Student: What is the starting design, and how does it sit on its target?

The target, a Nif11 domain-containing protein from Planktothricoides, or possibly one domain of it: MVSTNNWGITNETKEMFKHRVNPIVEHFLSTDTLFENLNRDEMIEVMVDAFSKNFSAEQLENMSDETLTAKIRSVLGLEALSHLFDDWTPEQIAEYEAAVKDVRRTW

The starting design, a 93-residue minibinder: MSVKERVEEVLDDNDADLDELRKAWRVFKPFYRQLRRRVRRKGRIPKFAEKTIEKAESLFDMIGDDFEIDQLKRALKIFFRIFEAMEVMLERA

Computed backbone of the complex, before any changes:
């Protein structure tokens, strides 16, 4: 089943999804410092994109609040991970990259 | 095959399905935690990286097995990079 970027939902379904997601995102952003650098409006759009690429409208309508909340938290975690190195200077990034090239891989 | 080699193979495989990614993630997690513990015990985390490593630890425990394919692959790529950084920290100090 391929439902890529064409979710095929009505504007009404999209607005209902955003309505359901908004308080969940606001809760996490206001209560967890791991997400302090994330913008709320951007995260709502991130949720629309992520869920529309991975779930049909019917799957979303049938998704429990508990499952939705857990998946939203995971997506927020991924966005926070994308910014882990934002505080590093170019010199620190270069030092890390050079060192990684020298590391012998043994496990 | 080592855990590191298994993770690299799954990440390079454009046709890897969700079951393969979940298996790679399950095998990777305990090795990542063990390496993290060793790095902390030896006191080899540089000061400029301490905050970043603490955030990574909190986010790692937050990321579950329930990701869809694209999400799980993205998470695994990020944590694999962090794992490589910790290997460097152990060897340099």
């Amino acid at each position: 089943m391929v439902s890529t970027n064409n979710w095929g939902i009505t504007n009404e379904t999209k607005e209902m999804f955003k309505h359901r997601v908004n308080p969940i995102v606001e809760h996490f952003l206001s209560t967890d410092t791991l997400f302090e650098n994330l913008n709320r409006d951007e995260m709502i759009e991130v949720m629309v994109d992520a869920f529309s690429k991975n779930f049909s409208a019917e799957q979303l309508e049938n998704m429990s609040d508990e499952t939705l909340t857990a998946k939203i938290r995971s997506v927020l975690g991924l966005e926070a991970l994308s910014h882990l190195f934002d505080d590093w200077t170019p010199e620190q990034i270069a030092e890390y990259e050079a060192a990684v090239k020298d590391v012998r891989r043994t496990w | 095959m080592s855990v590191k080699e298994r993770v690299e193979e799954v990440l390079d495989d454009n046709d890897a399905d969700l079951d393969e990614l979940r298996k790679a993630w399950r095998v990777f997690k305990p090795f990542y935690r063990q390496l993290r513990r060793r790095v902390r015990r030896k006191g080899r985390i540089p000061k400029f990286a301490e905050k970043t490593i603490e955030k990574a630890e909190s986010l790692f425990d937050m990321i579950g097995d329930d990701f869809e394919i694209d999400q799980l692959k993205r998470a695994l790529k990020i944590f694999f990079r962090i794992f490589e950084a910790m290997e460097v920290m152990l060897e340099r100090a």

Tutor: All structures and binding effects here come from computation, not from experiment. The binder makes contact mainly through its third and fourth helices. The third lies along a largely hydrophobic stretch of the target that includes Leu81, Leu84, Phe85 and Trp88. The fourth shares target Leu81 and extends to target Tyr96, Ala99 and Trp107. Each trial alters the binder and is compared with the incumbent, the best design so far.

Student: What happens with phenylalanine 48 to leucine plus glutamate 87 to lysine?

Tutor: The pair is predicted to weaken binding. In the incumbent's third helix, Phe48 rests against target Trp88 and Gln92, while Glu87, in the fourth, grazes target Val103 and Trp107. The variant cannot be placed reliably, so its contacts are unknown, and either substitution could be responsible.

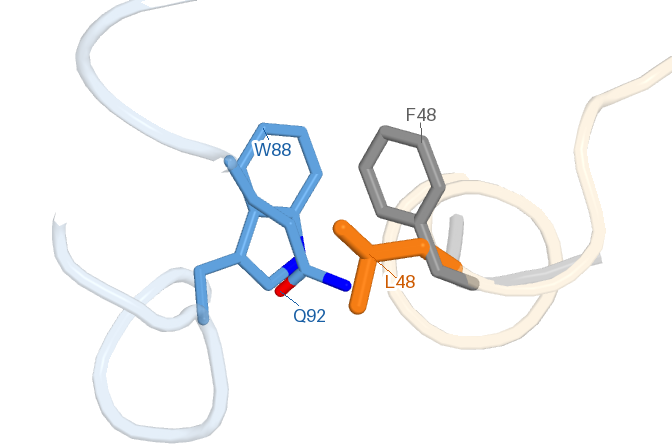
Phenylalanine 48 to leucine, overlaid on the earlier pose near target Trp88 and Gln92, with the old side chain gray, the new one orange and target residues blue. Each close-up shows one of several predicted models, with close polar atoms joined by dashes; the description keeps to bonds found in a majority of the models.

Student: And glutamine 71 to isoleucine?

Tutor: Predicted binding weakens. Binder Gln71, in the fourth helix, leans on target Leu78. Isoleucine might seem a natural partner for leucine, but the variant's pose is too uncertain to show what changes.

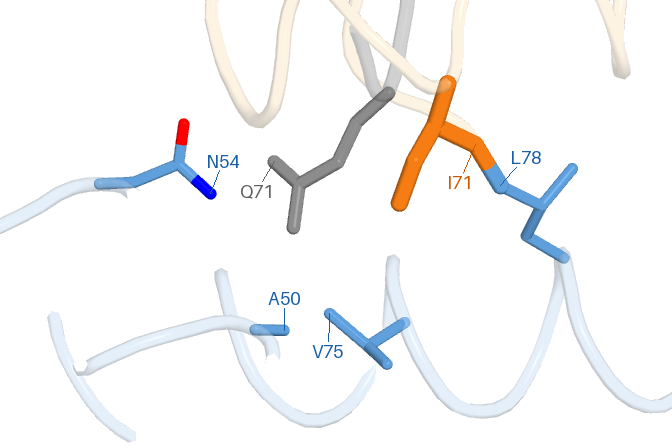
Glutamine 71 to isoleucine, with target Ala50, Asn54, Val75 and Leu78.

Student: What about phenylalanine 67 to methionine?

Tutor: Predicted binding is about the same. From a binder loop, phenylalanine brushes target Ser74, whereas the more flexible methionine settles against target Leu78. That hydrophobic contact brings no clear advantage.

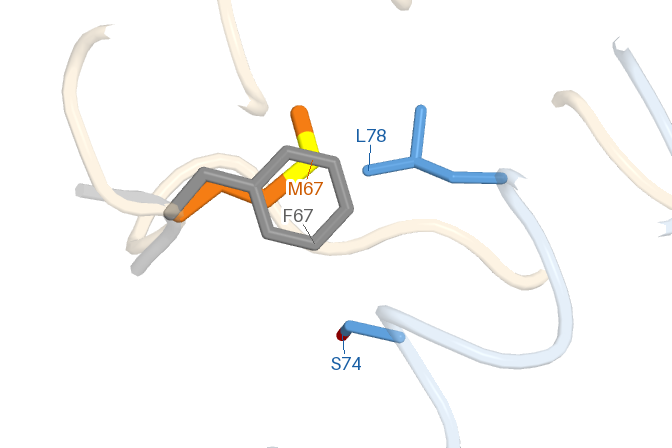
Phenylalanine 67 to methionine, with target Ser74 and Leu78.

Student: Phenylalanine 83 to tyrosine?

Tutor: It makes little difference to predicted binding. Phe83, in the binder's fourth helix, lies against target Trp107, while tyrosine, with its added hydroxyl, finds no lasting partner. That ring contact seems dispensable.

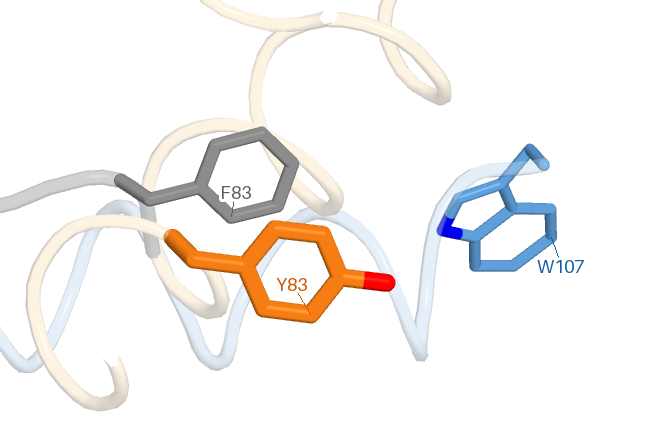
Phenylalanine 83 to tyrosine, with target Trp107.

Student: How does lysine 4 to proline fare?

Tutor: Binding is predicted to stay much as it is. Lys4, in the binder's first helix, touches target Trp107. Proline gives up that contact and the pose moves, apparently at no net cost.

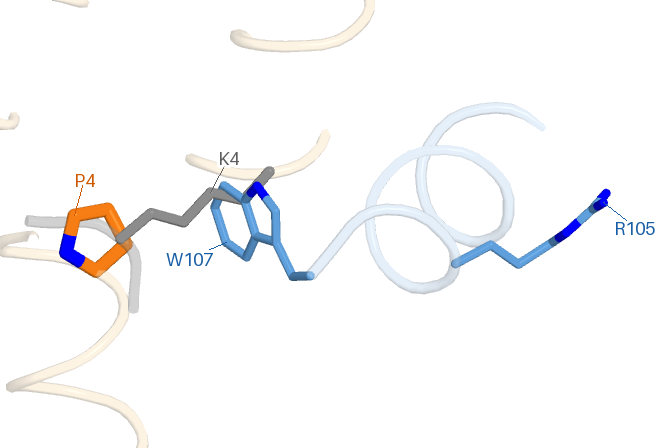
Lysine 4 to proline, with target Arg105 and Trp107.

Student: And isoleucine 82 to tyrosine?

Tutor: The prediction is essentially unchanged. From the fourth helix, isoleucine only skims target Leu84 and Phe85, and tyrosine only skims target Phe85 and Tyr96. The larger side chain trades one marginal contact for another. The starting design remains the incumbent.

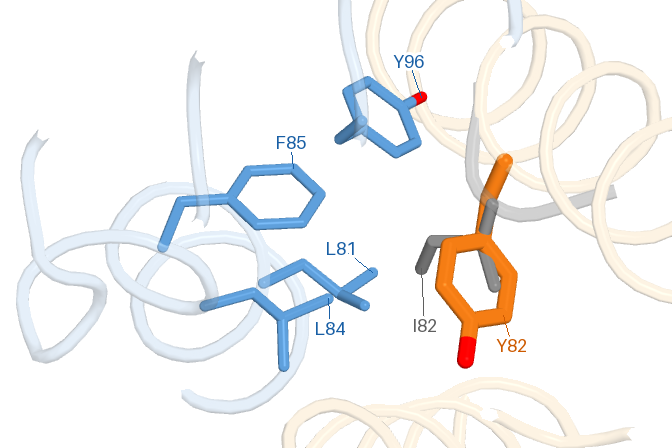
Isoleucine 82 to tyrosine, with target Leu81, Leu84, Phe85 and Tyr96.

Student: What does isoleucine 78 to lysine do?

Tutor: It is predicted to strengthen binding, and this variant becomes the incumbent. Both side chains reach from the fourth helix to target Leu81. Lysine's hydrocarbon stem can cover a leucine while its charged tip stays in water, which may be how the contact survives. The contacts do not explain the gain itself.

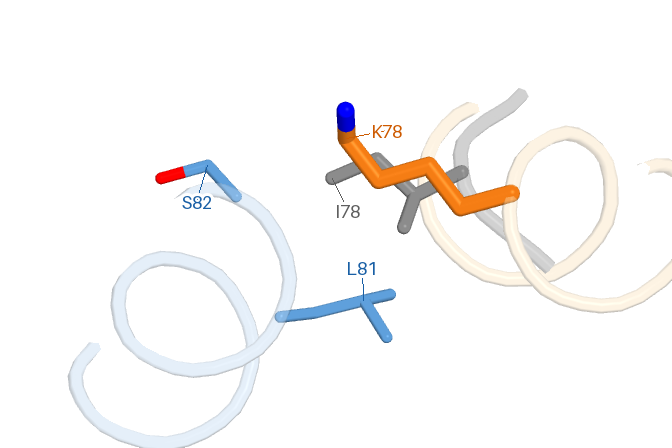
Isoleucine 78 to lysine, with target Leu81 and Ser82.

Student: With Lys78 in place, what about alanine 49 to phenylalanine?

Tutor: Predicted binding strengthens, so Phe49 is carried forward too. In the incumbent's third helix, alanine scarcely reaches target Trp88. Phenylalanine presses against both Trp88 and Tyr96 of the target, and a ring filling the space between two aromatic side chains is a plausible source of the gain.

Other contacts change as well. Binder Pro46 meets target Glu95, binder Gly64 makes a backbone hydrogen bond to target Ser74, and binder Asp66 forms a salt bridge with target Lys71. Binder Arg74 leaves target Leu78, and binder Arg92 loses its salt bridge to target Glu95.

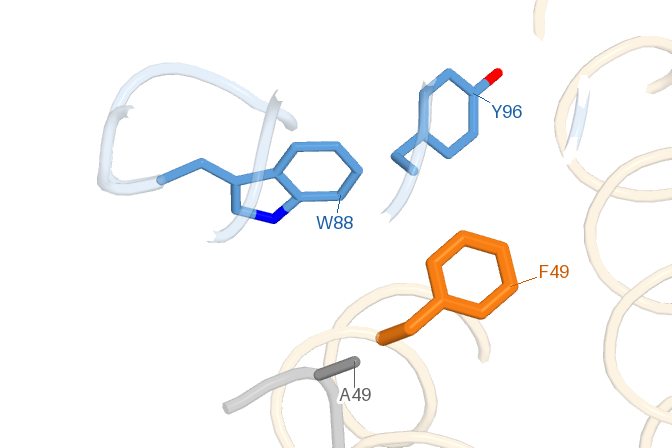
Alanine 49 to phenylalanine, with target Trp88 and Tyr96.

Student: Glutamate 87 to alanine?

Tutor: This is predicted to weaken binding greatly. Binder Glu87 has no persistent target contact, and alanine just grazes target Val103, yet the pose shifts. Binder Leu11 and Asp12 release target Trp107, which meets binder Lys4 and Phe83 instead. The glutamate may help set the binder's shape or charge balance, but its own contacts offer no explanation.

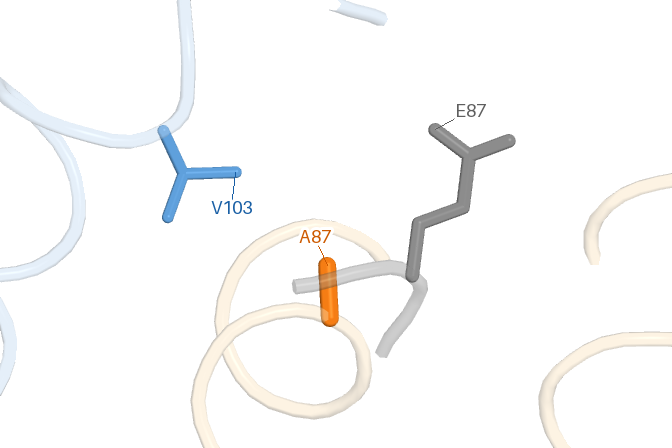
Glutamate 87 to alanine, with target Val103.

Student: What about alanine 85 to isoleucine?

Tutor: Binding is predicted to weaken. From the fourth helix, alanine touches target Tyr96, while isoleucine also reaches target Phe85 and Trp88. However, binder Phe49 loses target Tyr96, which now meets binder Val88 and Met89, and binder Pro46 and Phe48 lose target Glu95. The branched side chain probably crowds the aromatic cluster that Phe49 already occupies.

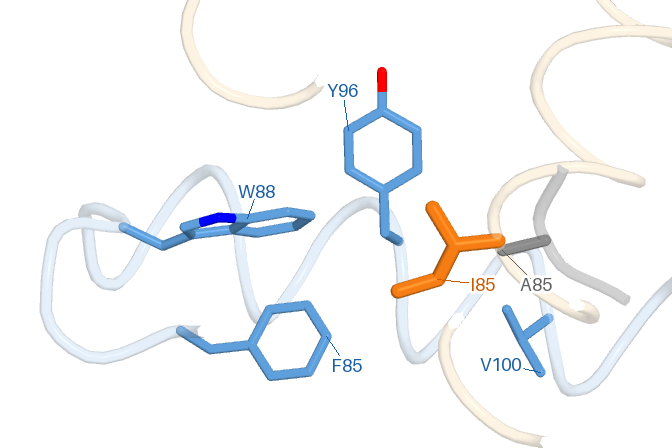
Alanine 85 to isoleucine, with target Phe85, Trp88, Tyr96 and Val100.

Student: And phenylalanine 48 to proline?

Tutor: It weakens predicted binding. Binder Phe48 now spans target Trp88, Gln92 and Glu95, of which proline keeps only Gln92. Binder Pro46 also loses target Glu95, and binder Met89 loses target Ala99. Proline's short reach is a likely cause, and it may also disturb the helix.

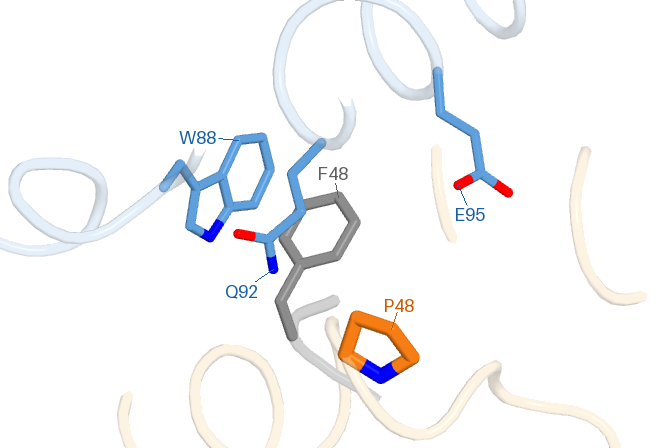
Phenylalanine 48 to proline, with target Trp88, Gln92 and Glu95.

Student: What of glutamate 8 to asparagine together with phenylalanine 49 to tyrosine?

Tutor: Together they are predicted to weaken binding sharply. Glu8, in the binder's first helix, forms a salt bridge with target Arg105, whereas neutral asparagine merely brushes target Trp107. Binder Tyr49 keeps target Trp88 but loses target Tyr96, perhaps because its hydroxyl fits poorly there. Binder Asp12 also loses its hydrogen bond to target Trp107. The trial cannot divide the cost between the substitutions.

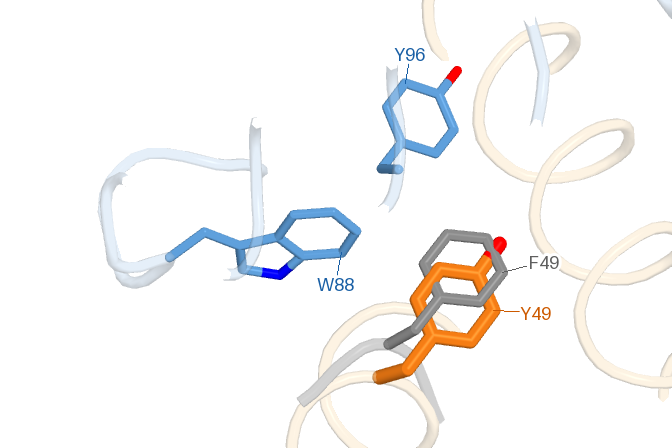
Phenylalanine 49 to tyrosine, with target Trp88 and Tyr96.

Student: And phenylalanine 49 to serine, by itself?

Tutor: Predicted binding becomes much weaker. Small, polar serine holds neither Trp88 nor Tyr96 of the target. The pose moves, and although binder Lys47 gains a salt bridge to target Glu95, binder Leu11 and Asp12 part from target Trp107. This supports the inference that a ring bridging Trp88 and Tyr96 anchors the interface.

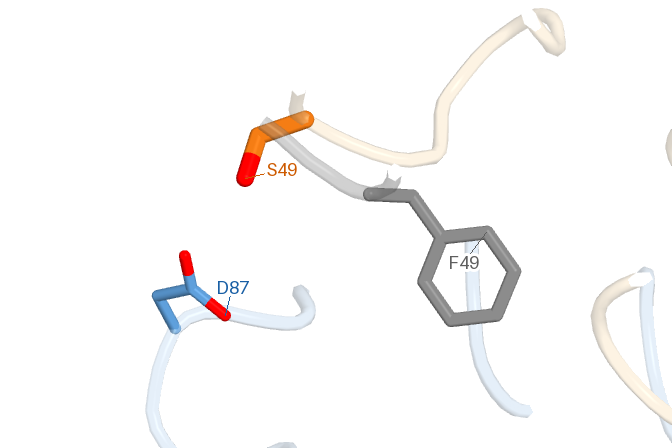
Phenylalanine 49 to serine, with the old binder overlaid on the new pose and target Asp87 drawn.

Student: How about phenylalanine 48 to lysine with lysine 73 to arginine?

Tutor: Predicted binding holds about level. Binder Lys48 gives up target Gln92 and Glu95, but stays against target Trp88 and adds a salt bridge to target Asp87. That may offset the lost packing, suggesting that position 48 need not be aromatic. At binder position 73, neither side chain engages the target consistently. The incumbent stays.

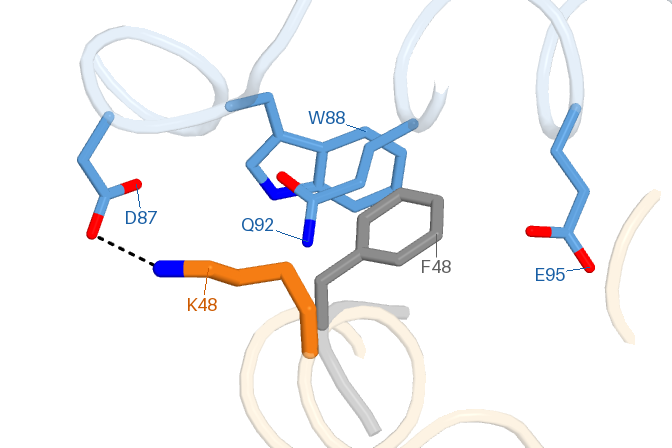
Phenylalanine 48 to lysine, with target Asp87, Trp88, Gln92 and Glu95.

Student: Leucine 59 to phenylalanine with valine 88 to lysine?

Tutor: There is no clear change in predicted binding. In the third helix, Phe59 covers the same target residues as leucine: Leu34, Gly77, Ala80 and Leu81. In the fourth, Lys88 meets target Ala99 as valine does. Both sites seem to accept longer side chains without gaining partners, though opposing effects could cancel.

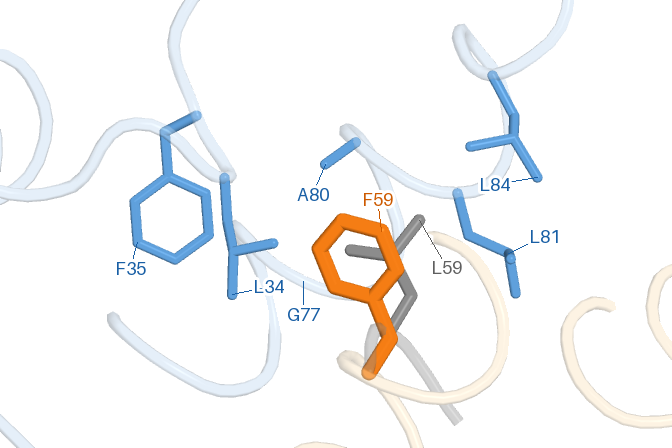
Leucine 59 to phenylalanine, with target Leu34, Gly77, Ala80 and Leu81.

Student: What about methionine 62 to isoleucine with glutamate 84 to aspartate?

Tutor: The pair is predicted to strengthen binding greatly, and both substitutions join the incumbent. Each keeps its partners. Ile62, in the third helix, sits against target Phe35, Arg73 and Gly77. Asp84, in the fourth, touches target Val103 and forms a salt bridge with target Arg105. The backbone hydrogen bond to target Ser74 passes from binder Gly64 to Ile63, and binder Lys4 comes close to the similarly charged target Arg105.

Shorter, less flexible side chains may make the same contacts with less loss of freedom. Still, the contacts do not account for so large a gain, and neither substitution can be credited alone.

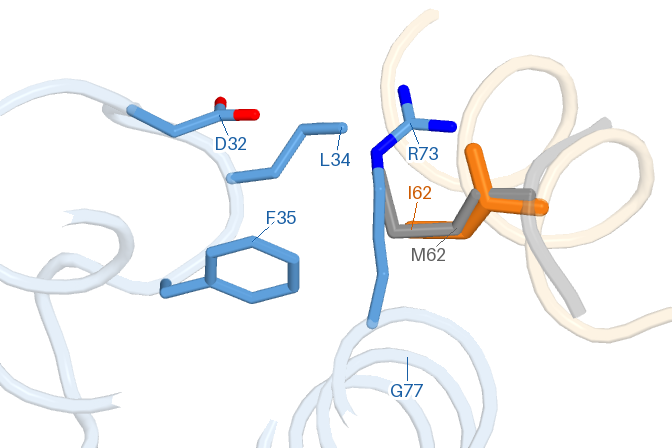
Methionine 62 to isoleucine, with target Phe35, Arg73 and Gly77.

Student: And valine 88 to isoleucine with arginine 92 to tyrosine?

Tutor: A large weakening of binding is predicted. Both lie in the fourth helix. Valine touches target Ala99, but isoleucine moves to target Val100 and Val103. Arginine grazes target Glu95, while tyrosine takes over target Ala99. Meanwhile, binder Glu8 loses its salt bridge to target Arg105, and binder Leu11 loses target Trp107.

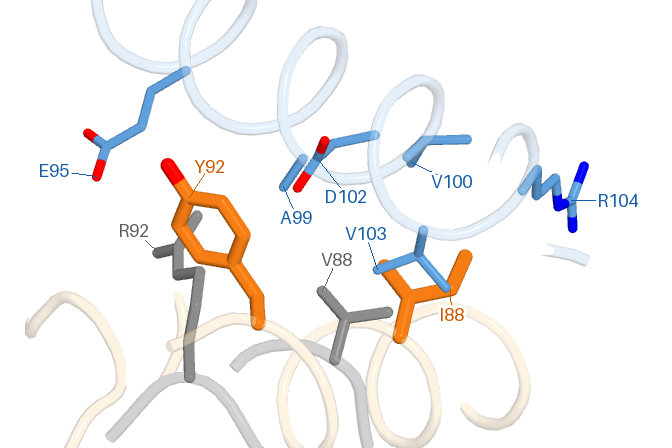
Valine 88 to isoleucine and arginine 92 to tyrosine, with target Glu95, Ala99, Val100 and Val103.

Student: What does arginine 92 to tyrosine do alone?

Tutor: It too is predicted to weaken binding greatly, so Ile88 is not needed for such a loss. Binder Tyr92 lies against target Ala99 and Asp102, and binder Glu8 and Leu11 lose the same partners. Replacing a positive charge with a ring beside these acidic target residues may unsettle the binder's hold on the target's tail.

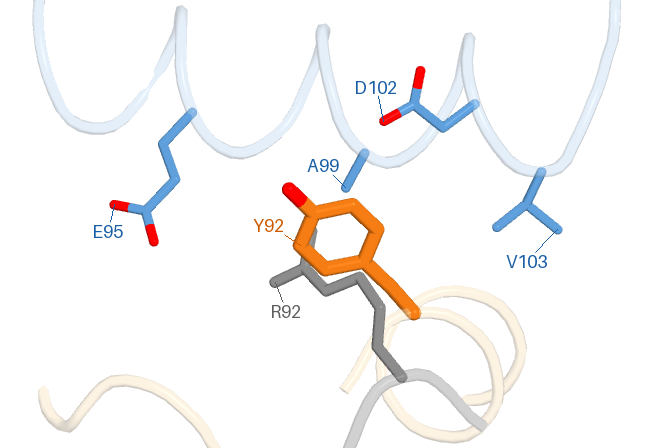
Arginine 92 to tyrosine, with target Glu95, Ala99, Asp102 and Val103.

Student: And glutamate 87 to alanine, on the present incumbent?

Tutor: Once more, predicted binding is far weaker. Neither side chain maintains a target contact, but the pose shifts. Binder Ile63 loses its hydrogen bond to target Ser74, binder Asp66 loses its salt bridge to target Lys71, and binder Phe67 moves to target Ala50 and Phe51. Glu87 seems to matter indirectly, for reasons the contacts leave open.

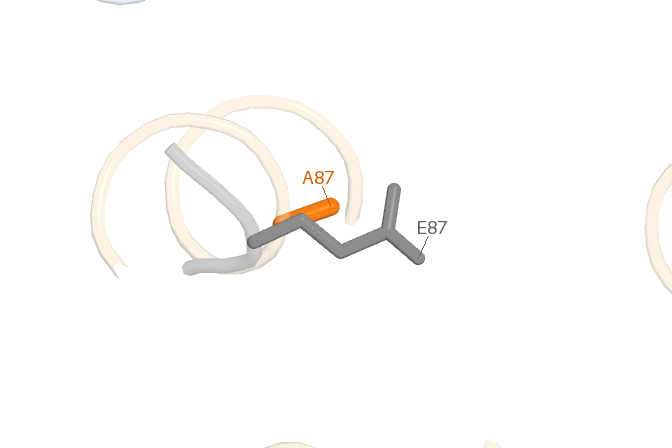
Glutamate 87 to alanine, with no target residue near enough to be drawn.

Student: Which design comes out best overall?

Tutor: The one combining alanine 49 to phenylalanine, methionine 62 to isoleucine, isoleucine 78 to lysine and glutamate 84 to aspartate. It is predicted to bind far more strongly than the start, with a confidently modelled interface.

Its sequence: MSVKERVEEVLDDNDADLDELRKAWRVFKPFYRQLRRRVRRKGRIPKFFEKTIEKAESLFDIIGDDFEIDQLKRALKKFFRIFDAMEVMLERA

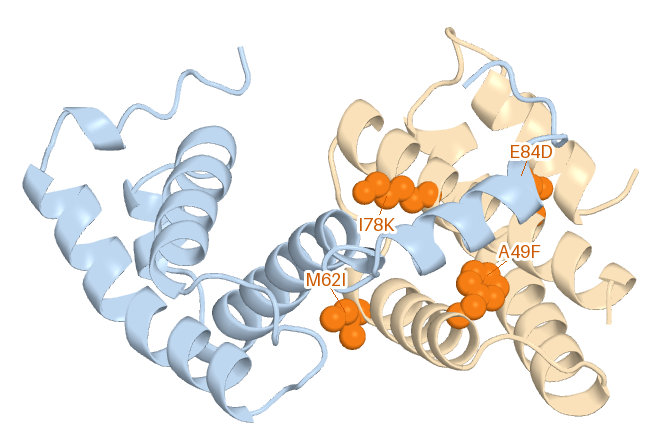
The final complex, with the target pale blue, the binder pale orange and the side chains that differ from the start as orange spheres.

Student: So what does this target want from a binder?

Tutor: The predictions favor phenylalanine at binder position 49, bridging target Trp88 and Tyr96, with a small alanine at 85 leaving it room. Binder position 48 seems to need a side chain that reaches target Trp88, as phenylalanine and lysine do. Along the target's hydrophobic stretch, the best model uses binder Thr52, Leu59 and Ile63, and lysine is preferred to isoleucine at 78.

Binder Ile62 and Asp84 are favored as a pair. At the target's tail, the best model places acidic binder residues 8 and 84 against target Arg105, and binder Leu11 and Asp12 against target Trp107. Binder Gln71, Glu87 and Arg92 are best kept, although the last two make little direct contact.

The predictions argue against proline at binder position 48, serine at 49, isoleucine at 71 or 85, alanine at 87 and tyrosine at 92. Extra bulk is favored where it appears to fill a gap, and best avoided where it displaces existing contacts.